# Side-chain substitutions in a minibinder against nickel-responsive regulator 1

The target is nickel-responsive regulator 1, an archaeal protein, and the sequence used here may represent a single domain of it. The binding site lies mostly on β-strands, where valine and leucine side chains sit among polar and charged ones, and it extends into the adjoining loops.

Target sequence: MEIISLSVDEETLDKIEKIQAEASFKGRSELIRKAVENLHRETQKNQKLEGKLNAVIVTRHPHQREQKIAEIAHRFDDVLTTQLHSKLDGDNCLEVFHTNGPAERVIELYNELEGSKNTESVNILPQNH

The binder is a helical minibinder of 70 residues.

Starting sequence: SEARMRELEAEAAADVRAIAAQGPFSEKELQRKVMERAQEVRKKVPEKDQENVVAAHYMQHIAYMEARNQ

The predicted pose of the binder on its target:
């Protein structure tokens, strides 16, 4: 067993406390272990996809990050069929990426968008899920 | 949840069919009308569903066009 120290922002701490209350975890170590297990399973499920994937990815991001989103999308031009941009209320934008191509490439795009600190949210919808 | 997503997809499919019945529309016009409707619906749902509403409307529009072209 190894001990680690983590620094988290207020928003994340609030979520941790809310989850602890709802799910009756015995401590934060158990909560974090479960969260890592859930992410691990989600990542492995995506890595098991083979063949072609036809999917729509929708992002929400601040307007100021639009160029960074475009730079990411440009690297995946091989799988992008259509890209639609919409302004939302306030300073946020919504992008729709219609993808069709090797599943590994589509999932890489999704992961880069989700893992980026440039997006507030990213969702993916396969055509026949 | 899966059940919630099925509800959003069914509503999107119904919206696409209703808009298409107002036609005929070009593919680009149908897409524009469907996406305008998607933004209307997005504003009426909880924040957690908003991107899924847009995704569902876009995907159902594509499914409709693929079926029409077959």
């Amino acid at each position: 067993m190894e001990i680690i120290s983590l620094s988290v922002d207020e928003e994340t701490l609030d979520k941790i406390e809310k989850i602890q209350a709802e799910a009756s975890f015995k401590g934060r170590s158990e909560l974090i272990r479960k969260a890592v297990e859930n992410l691990h399973r989600e990542t492995q499920k995506n890595q098991k996809l083979e063949g072609k994937l036809n999917a729509v990815i929708v992002t929400r991001h601040p307007h100021q990050r639009e160029q960074k989103i475009a730079e990411i999308a440009h690297r995946f031009d091989d799988v992008l069929t259509t890209q639609l941009h919409s302004k939302l209320d306030g300073d946020n934008c919504l992008e729709v990426f219609h993808t069709n191509g090797p599943a590994e490439r589509v999932i890489e795009l999704y992961n880069e968008l989700e893992g980026s600190k440039n997006t507030e949210s990213v969702n993916i919808l396969p055509q026949n899920h | 949840s899966e059940a919630r997503m099925r509800e959003l997809e069914a509503e999107a499919a119904a919206d696409v069919r209703a808009i298409a019945a107002q036609g005929p529309f070009s593919e680009k016009e149908l897409q524009r009308k469907v996406m305008e409707r998607a933004q209307e619906v997005r504003k009426k749902v909880p924040e957690k569903d908003q991107e899924n509403v847009v995704a569902a409307h876009y995907m159902q529009h594509i499914a409709y066009m693929e079926a029409r072209n077959q």

Every structure and every effect on binding described here comes from computation, not from experiment. Each mutant is made from the best design so far, called the reference, and is compared with it. The starting design is the first reference, and all substitutions are in the binder.

## Y58→L

Replacing Y58 in helix 3 with leucine is predicted to diminish binding. In the reference, the tyrosine lies against target V56, L84, V96 and H98, and it forms a hydrogen bond with that histidine.

Leucine is still hydrophobic, but it is shorter, branched and unable to make a side-chain hydrogen bond. The mutant cannot be placed reliably on the target, so a poor fit to this patch is only an inference. The reference keeps its tyrosine.

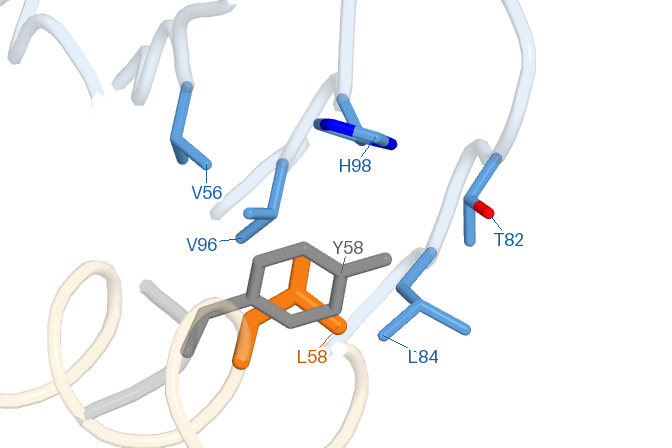
Y58→L is shown with the old side chain in gray, the new one in orange, and target V56, T82, L84, V96 and H98 in blue. Only one of the repeated predictions is pictured each time, with dashes for its possible hydrogen bonds; some don't hold up in repeat predictions, and the text doesn't count them.

## M59→H

At the next position in helix 3, M59→H is predicted to be deleterious. The methionine rests on target A55, V56 and Q127, where the strands meet a loop.

Histidine puts a rigid, polar ring in place of a flexible, nonpolar chain, which probably suits the target's alanine and valine less well. No dependable model of the mutant complex is available to confirm this, and M59 stays.

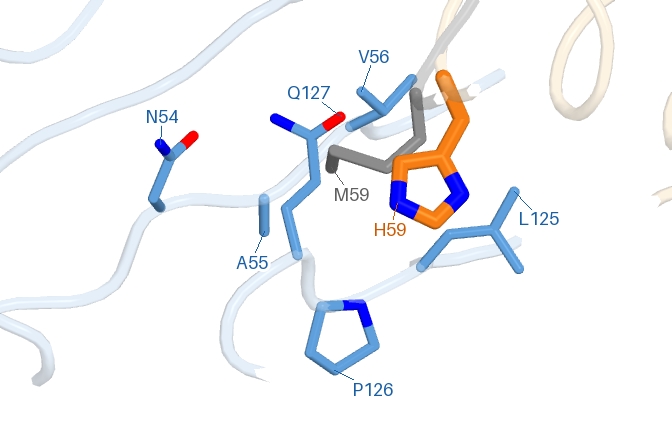
M59→H is shown beside target N54, A55, V56, L125, P126 and Q127.

## Q50→R

The helix 3 substitution Q50→R is predicted to be neutral. Neither glutamine nor arginine makes a lasting contact with the target from this position.

Elsewhere, binder V54 gains contact with target V58, and binder R42 meets target L94 while coming close to the like charge of target R60. These shifts may offset one another or may simply matter little. The substitution is not carried forward.

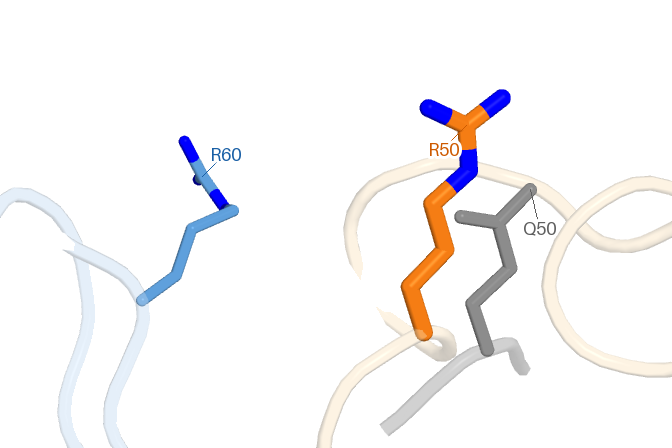
Q50→R is shown with target R60.

## M59→V

Valine at position 59 gives a predicted loss of binding. It shares the nonpolar character of the methionine that touches target A55, V56 and Q127, but it is shorter and branches next to the backbone, a shape that helices tend to disfavor.

The mutant's bound arrangement is uncertain. Taken with the histidine result, the outcome suggests that reach and shape matter here as well as hydrophobicity. The reference is unchanged.

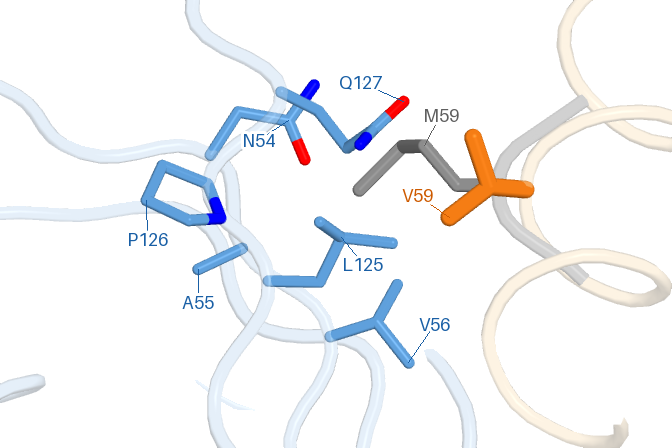
M59→V appears with target N54 to V56 and L125 to Q127.

## M35→N

In helix 2, M35→N is predicted to diminish binding sharply. The methionine only grazes target L84 and V96 in the reference, and the mutant has no trustworthy placement, so the contacts do not explain the size of the loss.

Asparagine is short, polar and a poor helix former. It may leave the hydrophobic target surface uncovered or unsettle the binder's own helix. M35 is retained.

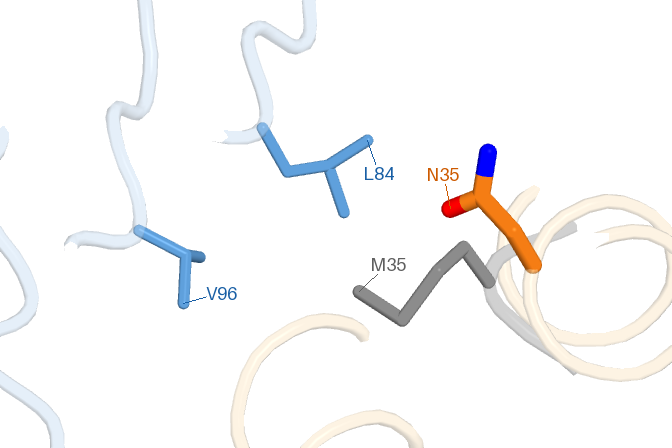
M35→N is shown near target L84 and V96.

## Y58→K

Lysine in place of Y58 is predicted to be strongly deleterious. The substitution removes the ring that covers target V56, L84, V96 and H98 and offers this largely nonpolar patch a positive charge.

Burying a charge without an acidic partner is costly, which could explain why lysine fares worse than leucine. Where the lysine would actually sit remains unresolved, and the mutant is set aside.

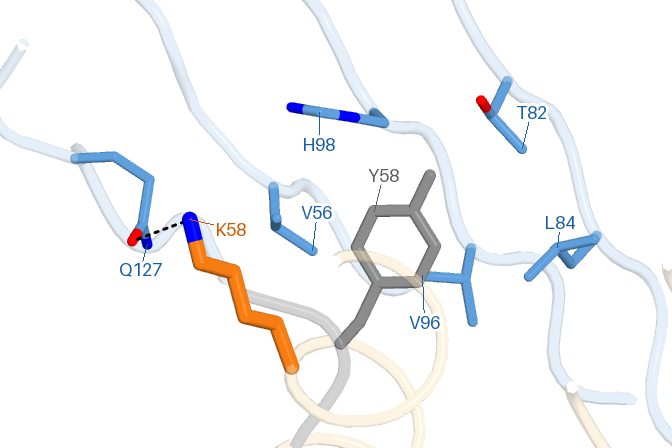
Y58→K is shown among target V56, T82, L84, V96, H98 and Q127.

## E51→F

A predicted loss follows from E51→F in helix 3. The glutamate forms a salt bridge with target R60 and a hydrogen bond with target S121, while lying against target V58 and N123.

Phenylalanine can supply neither polar interaction. That is a plausible cause of the loss, although the mutant yields no reliable complex to inspect. The starting design remains the reference.

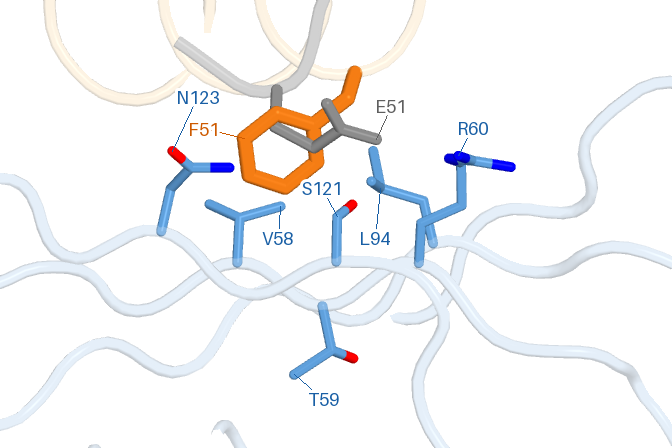
E51→F is shown with target V58, T59, R60, L94, S121 and N123.

## Q39→K

In helix 2, Q39→K is predicted to boost binding greatly. The glutamine makes only glancing contact with target S86, L88 and L94. Lysine forms hydrogen bonds to target S86 and the backbone of target K87, and it settles against target L88.

Its long hydrocarbon stem and charged tip appear well matched to a loop that offers both a leucine and hydrogen-bond acceptors. Nearby, binder K43 gains a salt bridge with target D89 and binder Q31 reaches target L84. The predicted gain comes even though binder Y58 loses its hydrogen bond to target H98 and binder R42 approaches target R60. This mutant becomes the reference.

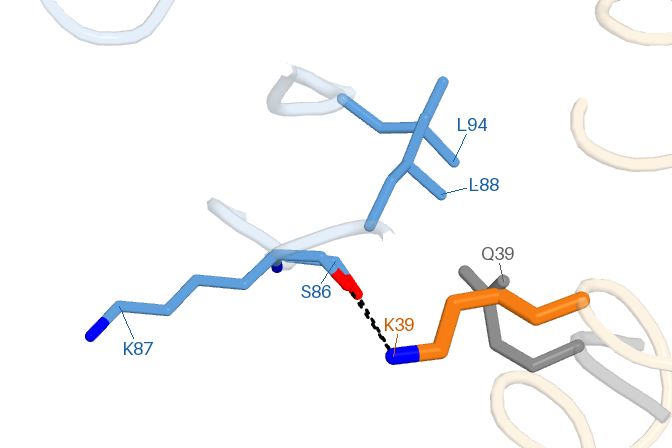
Q39→K is shown beside target S86, K87, L88 and L94.

## E51→Y

With K39 in place, E51→Y brings a large predicted loss. Tyrosine keeps the glutamate's neighbors, adds target L94, and forms hydrogen bonds to target R60 and S121. Being uncharged, however, it cannot preserve the salt bridge to R60.

Binder N52 also loses its hold on target N123, and binder M59 parts from target A55, although binder Y58 regains its hydrogen bond to target H98. The new contacts apparently cannot repay the missing charge pair and the disturbance nearby. E51 stays.

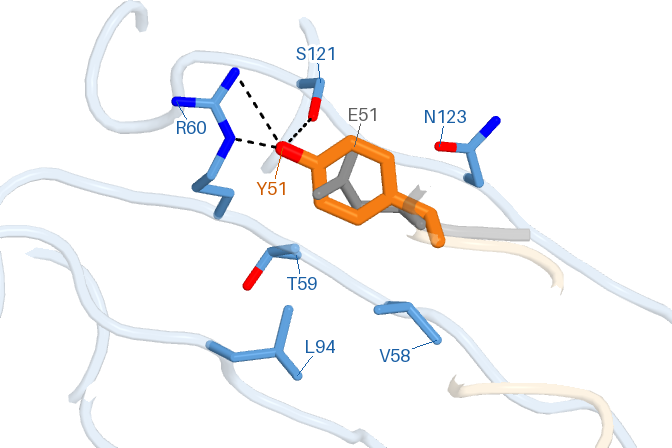
E51→Y is shown among target V58, T59, R60, L94, S121 and N123.

## A63→E

Toward the end of helix 3, A63→E is predicted to be beneficial. Alanine has no persistent target contact, and glutamate merely brushes target Q127, while binder Q31 loses its contact with target L84.

These contacts do not account for the gain, though a polar side chain may suit this spot at the rim of the interface. E63 joins K39 in the reference.

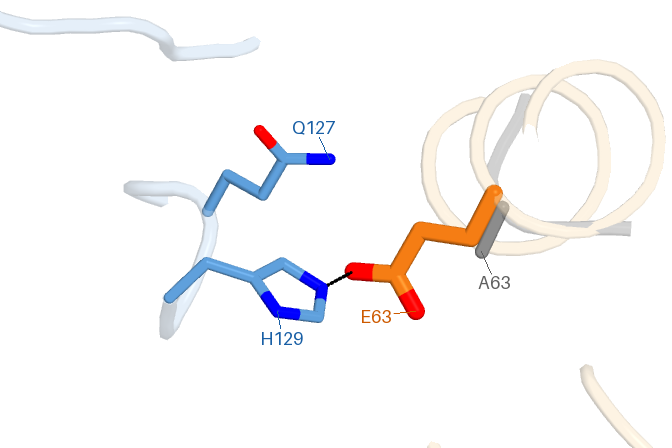
A63→E is shown with target Q127 and H129.

## M35→A

Trimming M35 to alanine is predicted to be strongly deleterious. In the current reference the methionine sits against target L84, whereas alanine makes no stable contact. Binder K39 also loses its packing against target L88, and the salt bridge between binder K43 and target D89 disappears.

Alanine favors helices, so poor helix formation cannot readily explain both this result and the asparagine one. More likely, position 35 needs nonpolar bulk to seat helix 2 on the target. The methionine is kept.

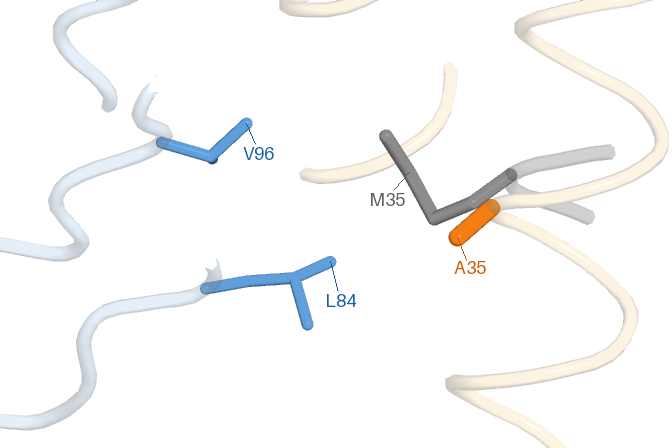
M35→A appears beside target L84 and V96.

## M59→L

The substitution M59→L is predicted to diminish binding. Leucine preserves the contacts with target V56, L125 and Q127 but misses target A55, and binder K39 slips away from target L88.

Histidine, valine and leucine all fall short here, which suggests that methionine's unbranched chain reaches into a space that rings and branched chains fill less well. The reference does not change.

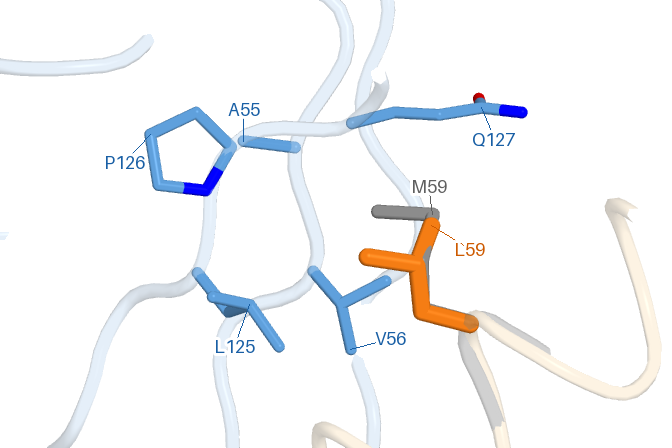
M59→L is shown with target A55, V56, L125, P126 and Q127.

## Y58→M

Methionine in place of Y58 gives a predicted gain. The tyrosine spans target V56, L84, V96 and H98, while methionine keeps only V96. Helix 2, however, engages more fully: binder Q31 returns to target L84, and binder M35 extends to target S86 and L94. A salt bridge between binder E47 and target R60 is lost.

One reading is that a slim, flexible, uncharged chain lets helix 2 settle in a way that branched leucine and charged lysine do not. Those substitutions were made before K39 and E63 were present, so the background may also contribute. M58 is carried forward.

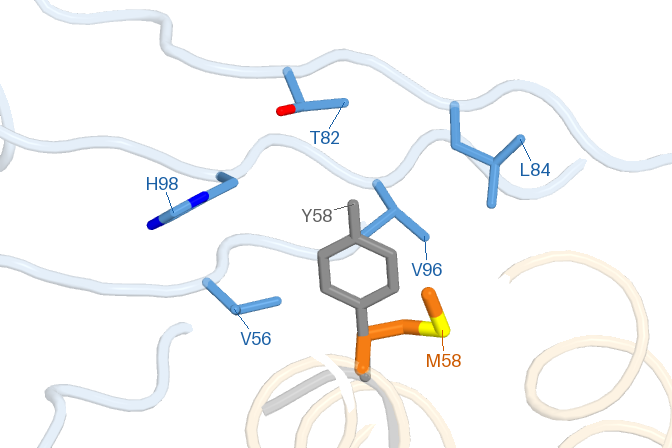
Y58→M is shown among target V56, T82, L84, V96 and H98.

## E51→Y alongside M58

Repeated in the updated reference, E51→Y is again predicted to diminish binding sharply. Tyrosine touches target V58, T59, R60, S121 and N123 and forms a hydrogen bond to R60, but the glutamate's salt bridge to R60 and hydrogen bond to S121 are gone.

Binder M58 gains target V56, while binder E9 leaves target L125 and binder K43 loses target D89. Every aromatic replacement at position 51 removes the negative charge, making that a likely common cause, perhaps aggravated by bulk. The glutamate remains.

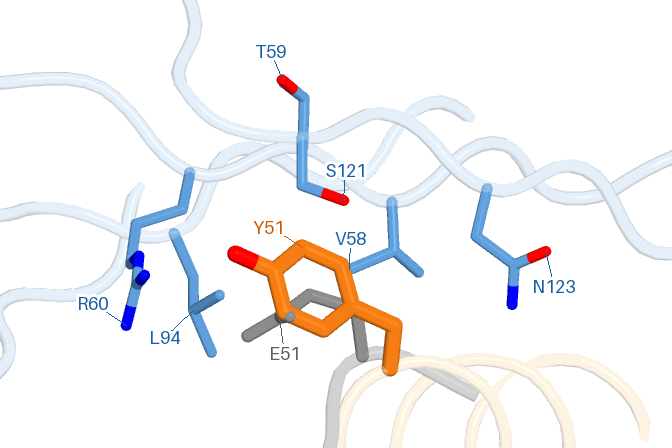
E51→Y appears with target V58, T59, R60, L94, S121 and N123.

## M35→F

Phenylalanine at position 35 is predicted to leave binding about the same. It covers target L84, S86, L94 and V96, just as methionine does.

The surrounding changes run both ways. Binder K39 loses its hydrogen bond to the target K87 backbone but gains packing against target S86, and binder M58 reaches target V56. Binder K43 loses its salt bridge to target D89 as binder E47 recovers one to target R60. The result supports a need for a large hydrophobic residue here, but with no clear advantage, the reference keeps M35.

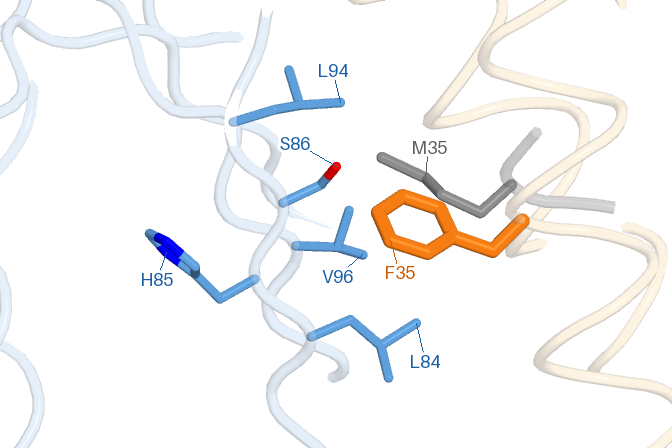
M35→F is shown beside target L84, H85, S86, L94 and V96.

## E66→W

Near the binder's C-terminus, E66→W is predicted to be deleterious. The glutamate in helix 3 forms a hydrogen bond with target Q127, whereas tryptophan finds no consistent partner.

The substitution seems to give up a useful polar contact without burying the new ring against the target. It is not adopted.

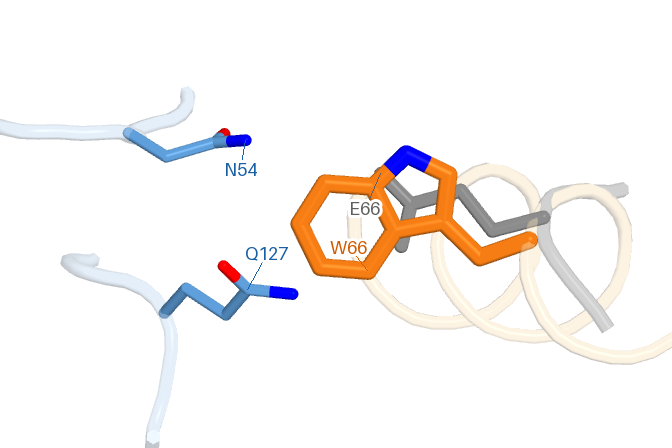
E66→W is shown with target N54 and Q127.

## The final design: Q39→K, Y58→M and A63→E

The best design of the series combines Q39→K, Y58→M and A63→E. It is predicted to bind far better than the starting design, and its interface is modelled with confidence.

Final sequence: SEARMRELEAEAAADVRAIAAQGPFSEKELQRKVMERAKEVRKKVPEKDQENVVAAHMMQHIEYMEARNQ

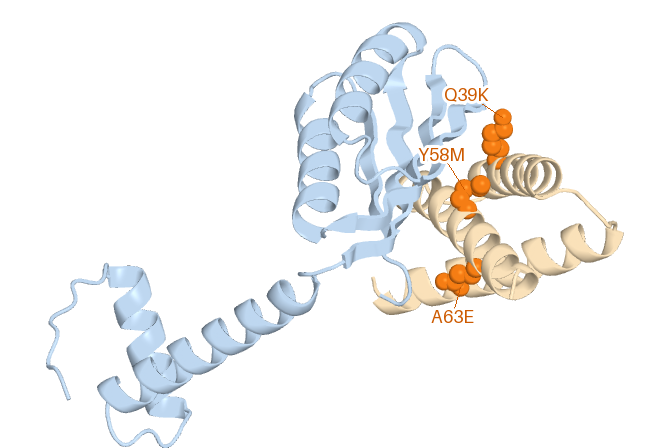
The final complex is shown with the target in pale blue, the binder in pale orange, and the side chains from Q39→K, Y58→M and A63→E as orange spheres.

## What this target wants from a binder

The predictions favor a hydrophobic center, supplied by binder helices 2 and 3, over target V56, L84, L94, V96 and L125. Binder position 35 needs nonpolar bulk, with methionine and phenylalanine performing alike. Positions 58 and 59 do best with flexible methionine among the residues tried. Binder M5, V54, A55 and I62 add further packing, although no mutant tests them.

Around that center, the predictions favor specific polar partners: lysine at binder position 39 for target S86 and the K87 backbone, glutamate at 51 for target R60 and S121, and glutamate at 66 for target Q127. Glutamate is also preferred to alanine at 63, for reasons the contacts leave open, while position 50 accepts glutamine or arginine.

The predictions argue against small side chains at binder position 35, lysine or leucine at 58, branched chains or histidine at 59, and aromatic rings in place of the glutamates at 51 and 66. Overall, they favor side chains that match the local shape and charge and leave their neighbors well seated, even when a larger residue would touch more of the target.